The target was mannose-6-phosphate isomerase, a cupin superfamily protein from Pseudomonas.

Target sequence: MPGRVHTHDKHVDSRILLGTLTNLQYAVSEVETGAWPLYEAHYHGDRYLKQTTNLLRKTSTRVDLSAGEPARMLAGDSYRIERHTFHEAVPLPGLTTCTLVCMHSPAPGSIKVVGVDGYPDVLSFERSEHPGHLFLRHI

Starting nanobody (VHH), numbered sequentially along the chain: QVQLQESGGGLVQAGGSLRLSCKASGIKVSYARITWYRQAPGKERELVALILGRRTTVTVDSVKGRFTISRDNVQNTVYLEMNNLKPEDTAVYYCNALSWYDDRNYWGQGTQVTVSS

Computed backbone of the complex, before any changes:
Amino acid sequence: MPGRVHTHDKHVDSRILLGTLTNLQYAVSEVETGAWPLYEAHYHGDRYLKQTTNLLRKTSTRVDLSAGEPARMLAGDSYRIERHTFHEAVPLPGLTTCTLVCMHSPAPGSIKVVGVDGYPDVLSFERSEHPGHLFLRHI
Amino acid sequence: QVQLQESGGGLVQAGGSLRLSCKASGIKVSYARITWYRQAPGKERELVALILGRRTTVTVDSVKGRFTISRDNVQNTVYLEMNNLKPEDTAVYYCNALSWYDDRNYWGQGTQVTVSS
């Protein structure tokens, strides 16, 4: 992954089952001298073509980030990331953190990733094989 | 071989200041998220501050306005400037680097900060 600060095209509800994490939400401003390149996800969904791939593409947009108030979450806590909100979940390193995730309420718009310089302009990734909107996530 | 070395801890009176340093080798601090954690006796390790790029920093509410995190890419070092220290800031402070390229966490050995009343 070119970076960890990203958006979703759905609302994301999470419940911490084990461990701890800090959720960070960001205001993102597009500036020519921004510190970070912006990537966009492109999904190619033609199911009869075996060569269909999912891509992250570096855009010409550069951004700066301004962090909102950090939200520390403990086991038993729940939180939501609104769709199209830039965020990052920062687990306590060295401690297993497991979350139950529900993604719902899709809206138009690309998934975006704030990257770092030195990553390739185009990255491929595999589609999620999750059968539904609910899954466990180890962080 | 990646190594992080914290320094700058010590004993200080309440209201005083310290600057912690996290010097990295084997990794460039510009290619990692650098996070300061602290752990007081009998408590869980907690995030204090982190830095993403030159201008993007995060501090937790309990230290906001008192602690400042910064990065010097030439020295390959991340700093935590701690002002107006309080007894509740007493802890071992740890530097953590999460490499963006290998997705691994690296820890320093920690530096003790003790704030006396």

All structures and binding outcomes described here were computed, not measured in experiments.

The first candidate carried L98Y in the binder's CDR3, where Leu98 rested against target Arg4. It was predicted to bind about as well as the starting design and was not kept. Tyr98 lay against the same arginine, so the larger ring and its hydroxyl apparently added nothing useful.

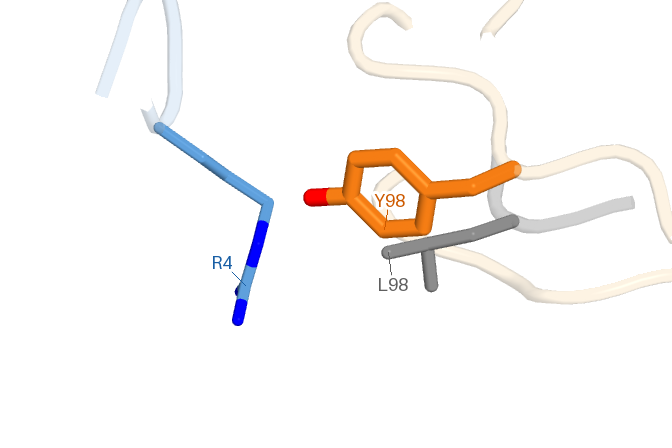
L98Y beside target Arg4, with the old side chain in gray, the new one in orange and the target residue in blue. In every panel, a dashed line is a polar contact in that particular model; only those that persist from model to model count as bonds in the text.

R33K/L52F/Y101S changed a residue in each CDR. Arg33 had formed a salt bridge with target Glu88 and touched target Val90, close to the like charge of target Arg4. Leu52 had leaned on target Tyr26 and Trp36, while Tyr101 had touched target Tyr119 and hydrogen-bonded to the backbone of target Asp117. This candidate was predicted to bind worse than the starting design. No reliable pose emerged, so the loss could not be traced to a particular contact or mutation.

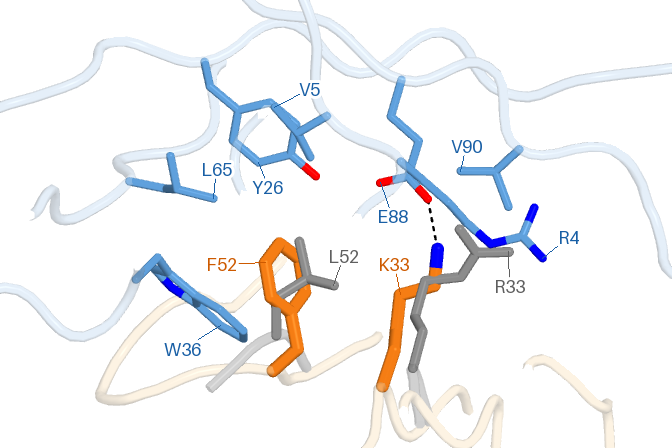
L52F and R33K, with target residues including Arg4, Tyr26, Trp36, Glu88 and Val90.

V29F enlarged a CDR1 residue that had no consistent contact with the target. The candidate was predicted to bind better and became the best design so far. Phe29 made no lasting contact either, leaving the gain unexplained by the interface, although an effect on the shape of the loop was possible.

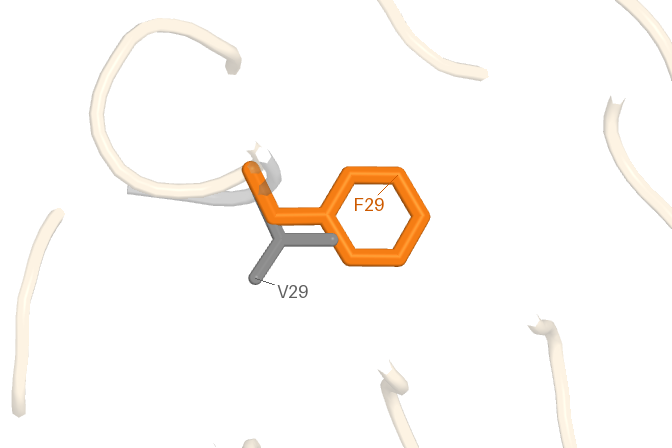
V29F in the binder, with no target residue near enough to draw.

T56E put an acid in CDR2, where Thr56 had touched target Leu65. Predicted binding was worse than for the V29F design, and threonine stayed. Glu56 kept that contact and added packing and a hydrogen bond with target Trp36, but it also sat near target Asp64. Repulsion between the acids, or the cost of placing a charge against nonpolar groups, probably outweighed the additions.

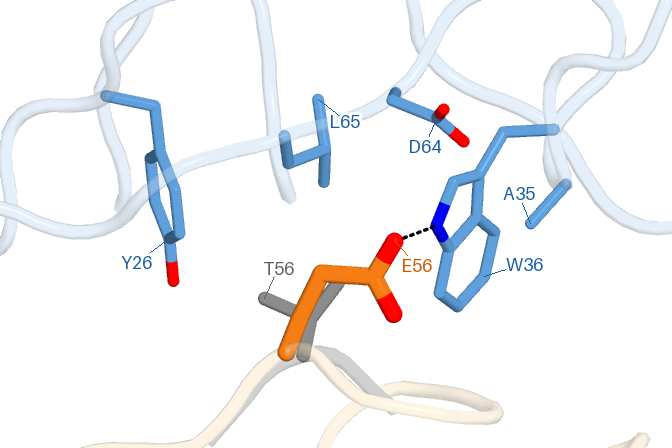
T56E among target Tyr26, Ala35, Trp36, Asp64 and Leu65.

G53P replaced a CDR2 glycine that only grazed target Trp36. This candidate was predicted to bind better, and the mutation was carried forward with V29F. Pro53 itself merely brushed target Trp36 and Val116, but binder Arg54 and Trp100 now both settled against that tryptophan, while binder Arg55 lost its salt bridge to target Asp64. Proline restricts the backbone, so it may have held the loop in a shape that presented nearby residues well.

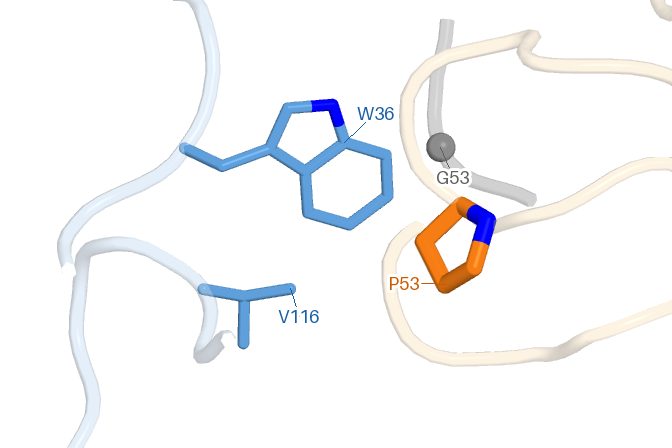
G53P near target Trp36 and Val116.

P53W then exchanged that proline, with its glancing contacts to target Trp36 and Val116, for tryptophan. The result was predicted to bind far worse, so proline remained. Trp53 did press against target Val116, and some contacts appeared elsewhere, including the salt bridge from binder Arg55 to target Asp64. However, binder Leu52 and Trp100 both came away from target Trp36. The bulky ring, or the loss of proline's constraint, probably disturbed the packing around it.

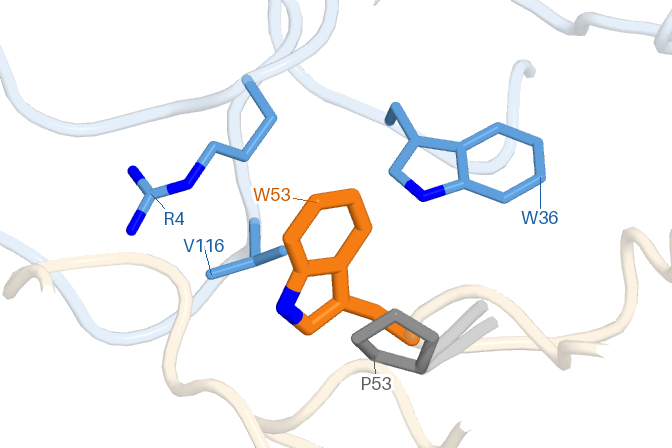
P53W with target Arg4, Trp36 and Val116.

R33H altered only the CDR1 arginine that paired with target Glu88 and lay against target Val90. It was predicted to bind far worse than the best design so far and was dropped. The complex could not be modelled with confidence. Histidine is shorter than arginine and mostly uncharged, which made loss of the salt bridge a plausible cause.

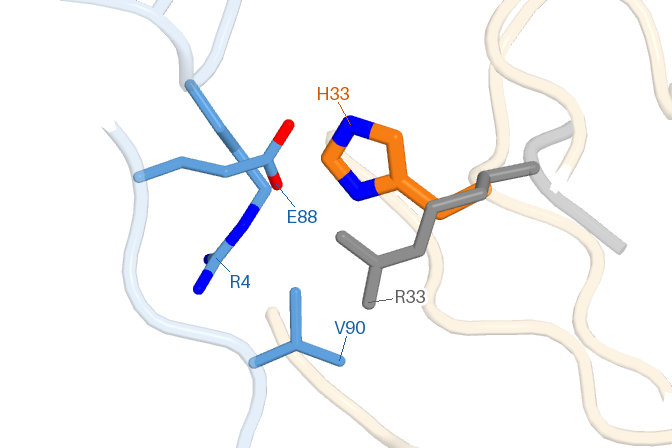
R33H with target Arg4, Glu88 and Val90.

R54K/T56V/N105Y combined changes in CDR2 and CDR3. Arg54 had touched target Trp36 and formed a salt bridge with target Asp117, near the like charge of target Arg62. Thr56 had contacted target Leu65, and Asn105 target Pro93. The candidate was predicted to bind better, and all three mutations joined the best design so far.

Lys54 stayed on target Trp36 without either charge interaction, Val56 reached both target Trp36 and Leu65, and Tyr105 lay against target Pro93. Valine plausibly suited this nonpolar patch better than threonine or glutamate, and aromatic rings often stack well on proline, but no mutation could be credited individually.

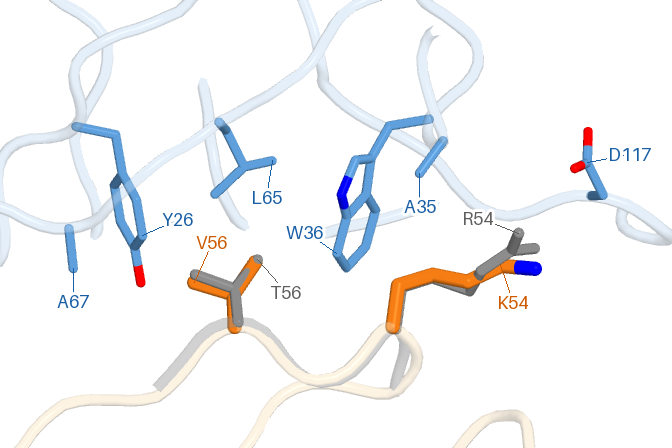
R54K and T56V, with target residues including Trp36, Leu65 and Asp117.

V56Y/V58Q/W100F replaced three hydrophobic binder residues. Val56 had touched target Trp36 and Leu65, Val58 in CDR2 had touched target Leu24 and Pro70, and Trp100 in CDR3 had spanned target Gly3, Arg4, Trp36 and Val116. This combination was predicted to bind worse and was set aside.

The binder shifted on the target. Tyr56 moved to target Ser66 and Ala67, Gln58 lay along target Gly68 to Pro70, and both hydrogen-bonded to the backbone of target Ala67. Phe100 met target Val5, Trp36 and Leu65. Meanwhile binder Arg33 lost its contact with target Val90, and binder Tyr37 with target Pro93. The altered side-chain sizes may have forced a poorer overall fit.

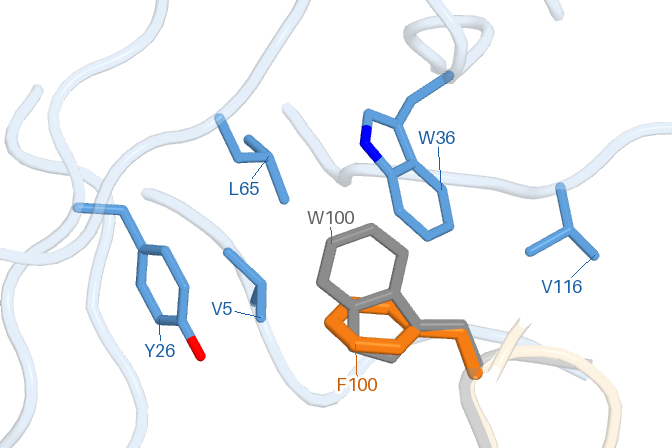
W100F, with the old binder laid onto the new pose, among target Val5, Tyr26, Trp36, Leu65 and Val116.

V58T swapped the valine lying against target Leu24 and Pro70 for a polar residue of similar shape. The candidate was predicted to bind better and took over as the best design so far. Thr58 touched target Ala67 and Pro70 and hydrogen-bonded to the backbone of target Gly68.

Binder Leu47, Val56 and Asp61 gained contacts with target Pro70, Ser66 and Glu69, respectively, although binder Lys64 lost a salt bridge to target Glu69 and binder Trp100 left target Arg4. Threonine probably suited this stretch because it could engage the backbone while remaining as compact as valine.

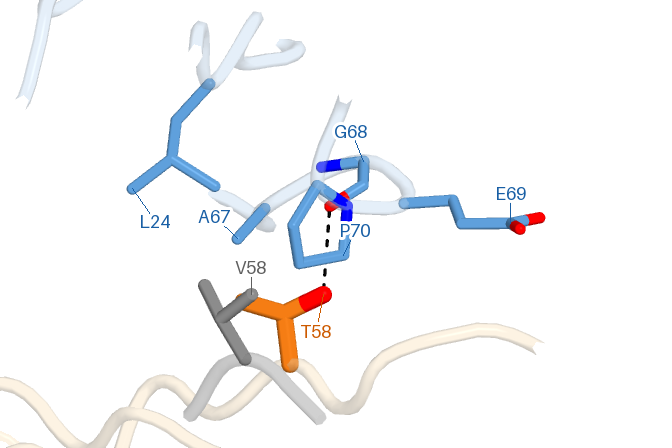
V58T beside target Leu24, Ala67, Gly68, Glu69 and Pro70.

Y101F removed the hydroxyl from the CDR3 tyrosine resting on target Tyr119. Predicted binding was essentially unchanged, and tyrosine was retained. Phe101 kept the ring contact, and binder Trp100 gained a hydrogen bond to the backbone of target Pro2. The hydroxyl therefore seemed dispensable in this design.

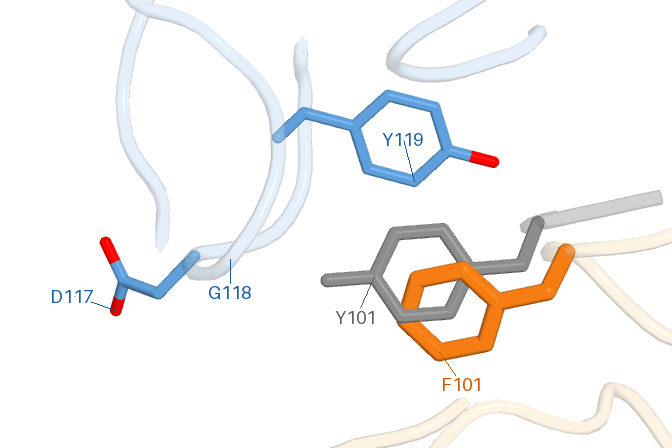
Y101F beside target Asp117, Gly118 and Tyr119.

Y31N/R33L/T57H made two changes in CDR1 and one in CDR2. Tyr31 had touched target Val116 and hydrogen-bonded to the backbone of target Asp117, Arg33 had engaged target Glu88 and Val90, and Thr57 had skimmed target Ala67. The candidate was predicted to bind worse and was not kept.

Asn31 had no stable contact, Leu33 scarcely reached the arginine's former partners, and His57 remained at the margin. Binder Trp100 again gained a hydrogen bond to the backbone of target Pro2. The lost CDR1 contacts were the likely cause, though their separate effects were unresolved.

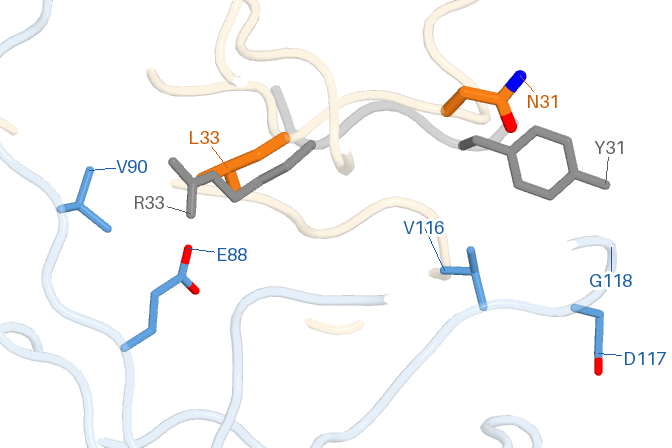
R33L and Y31N with target Glu88, Val90, Val116, Asp117 and Gly118.

R104E reversed the charge of a CDR3 residue with no regular partner on the target. It was predicted to bind about the same and was not adopted. Glu104 also stayed clear of the target, which probably explained why its charge mattered little. Added contacts from binder Tyr31 to target Gly118 and Tyr119, and from binder Pro53 to target Val116, brought no evident benefit.

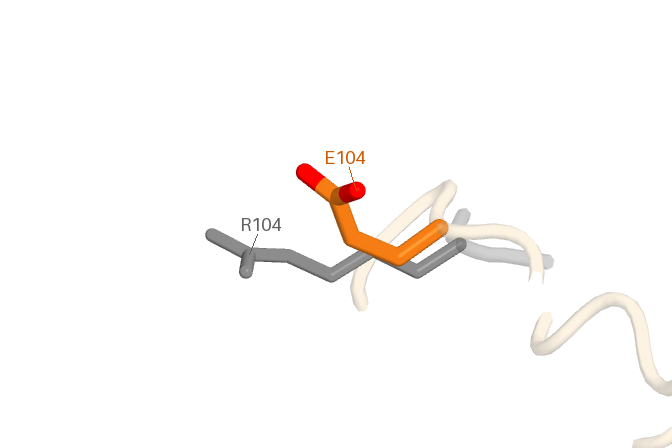
R104E in the binder, with no target residue within drawing range.

I34T/R55N/Y101F changed Ile34 in CDR1 and Arg55 in CDR2, neither of which consistently touched the target, along with Tyr101, which lay on target Tyr119. Predicted binding stayed level, and the best design so far stood. Thr34 and Asn55 found no partners, Phe101 preserved the ring contact, and binder Pro53 settled against target Val116. The mutations appeared to spare the interactions that mattered.

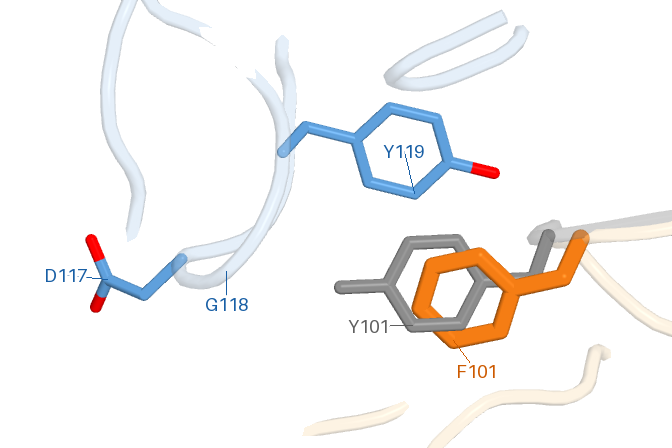
The Y101F mutation of this candidate, with target Asp117, Gly118 and Tyr119.

R55N was also made alone, at the CDR2 arginine that no longer had a lasting target contact. This candidate was predicted to bind much like the best design so far and was not carried forward. Asn55 likewise stayed off the target, suggesting that a positive charge was not needed here.

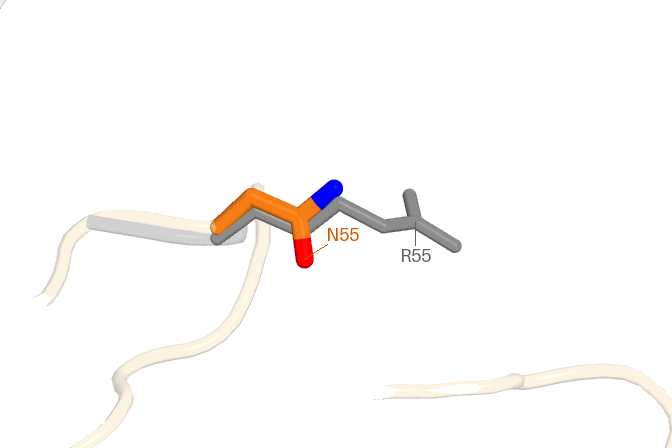
R55N in the binder, with no target residue close enough to show.

R33Q/K54S/Y101W replaced the arginine at target Glu88 and Val90, the lysine on target Trp36 and the tyrosine on target Tyr119. The candidate was predicted to bind far worse and was discarded. Gln33 hydrogen-bonded to target Glu88, Ser54 touched and hydrogen-bonded to target Trp36, and Trp101 stayed on target Tyr119.

Farther away, binder Thr58 and Val60 lost their packing with target Pro70, as did binder Asp61 with target Glu69. Trading a salt bridge for a neutral hydrogen bond was a likely contributor, but the other two mutations could have shared the blame.

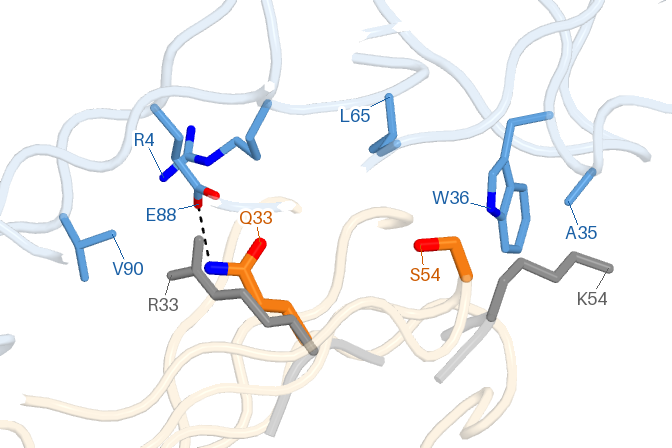
K54S and R33Q, with target residues including Trp36, Glu88 and Val90.

I34T alone made a CDR1 residue smaller and more polar, at a position without persistent target contact. There was no appreciable change in predicted binding, and isoleucine stayed. Thr34 did not engage the target either, which probably explained the tolerance, even though binder Arg33 now sat near the like charge of target Arg4.

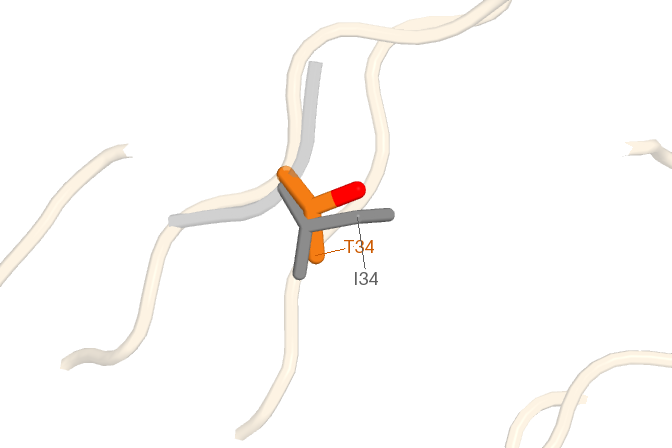
I34T in the binder, too far from the target for any of its residues to be drawn.

Y31R/L98V/Y105G altered Tyr31 in CDR1, which met target Val116 and the backbone of target Asp117, and two CDR3 residues, Leu98 on target Arg4 and Tyr105 on target Pro93. It was predicted to bind worse and was not kept. Arg31 and Gly105 had no lasting contacts, and Val98 hardly reached target Arg4. That arginine gained a hydrogen bond from the backbone of binder Asp102 but also lay near binder Arg33. Reduced packing probably explained the decline, without singling out any one mutation.

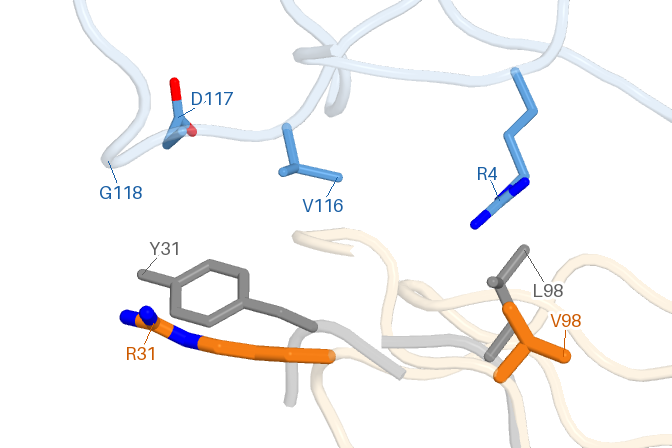
Y31R and L98V with target Arg4, Val116, Asp117 and Gly118.

The best design overall carried V29F/G53P/R54K/T56V/V58T/N105Y. It was predicted to bind far better than the starting nanobody, and its interface was modelled with confidence.

Final sequence: QVQLQESGGGLVQAGGSLRLSCKASGIKFSYARITWYRQAPGKERELVALILPKRVTTTVDSVKGRFTISRDNVQNTVYLEMNNLKPEDTAVYYCNALSWYDDRYYWGQGTQVTVSS

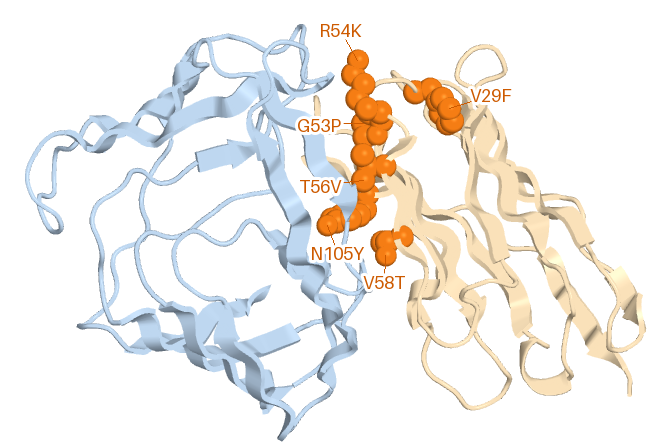
The whole final complex, with the target in pale blue, the binder in pale orange and the side chains that differ from the start as orange spheres.

The predictions favored a binder that surrounded target Trp36 with Leu52, Lys54, Val56 and Trp100, supported by proline at binder position 53. They also favored a compact hydrogen-bonding residue, Thr58, against the target stretch from Ala67 to Pro70. Binder Arg33, paired with target Glu88, appeared especially important: every candidate that replaced it fared worse, even the one with lysine, although only histidine was tested alone. Its reach and shape may have mattered along with its charge.

Aromatic binder residues covered much of the remaining site, with Tyr31 at target Val116, Tyr101 at target Tyr119, where phenylalanine served equally, and Tyr105 and framework Tyr37 and Trp107 around target Leu92 and Pro93. Binder Leu98 and Asp103 met target Arg4 with packing and a salt bridge. Binder Phe29 helped without steady contact, whereas the mutations tried at binder positions 34, 55 and 104 made little difference. On the binder, the predictions argued against replacing Arg33, putting tryptophan at position 53 or glutamate at position 56, and, less certainly, giving up the rings of Tyr31 and Tyr105 or resizing several central side chains at once.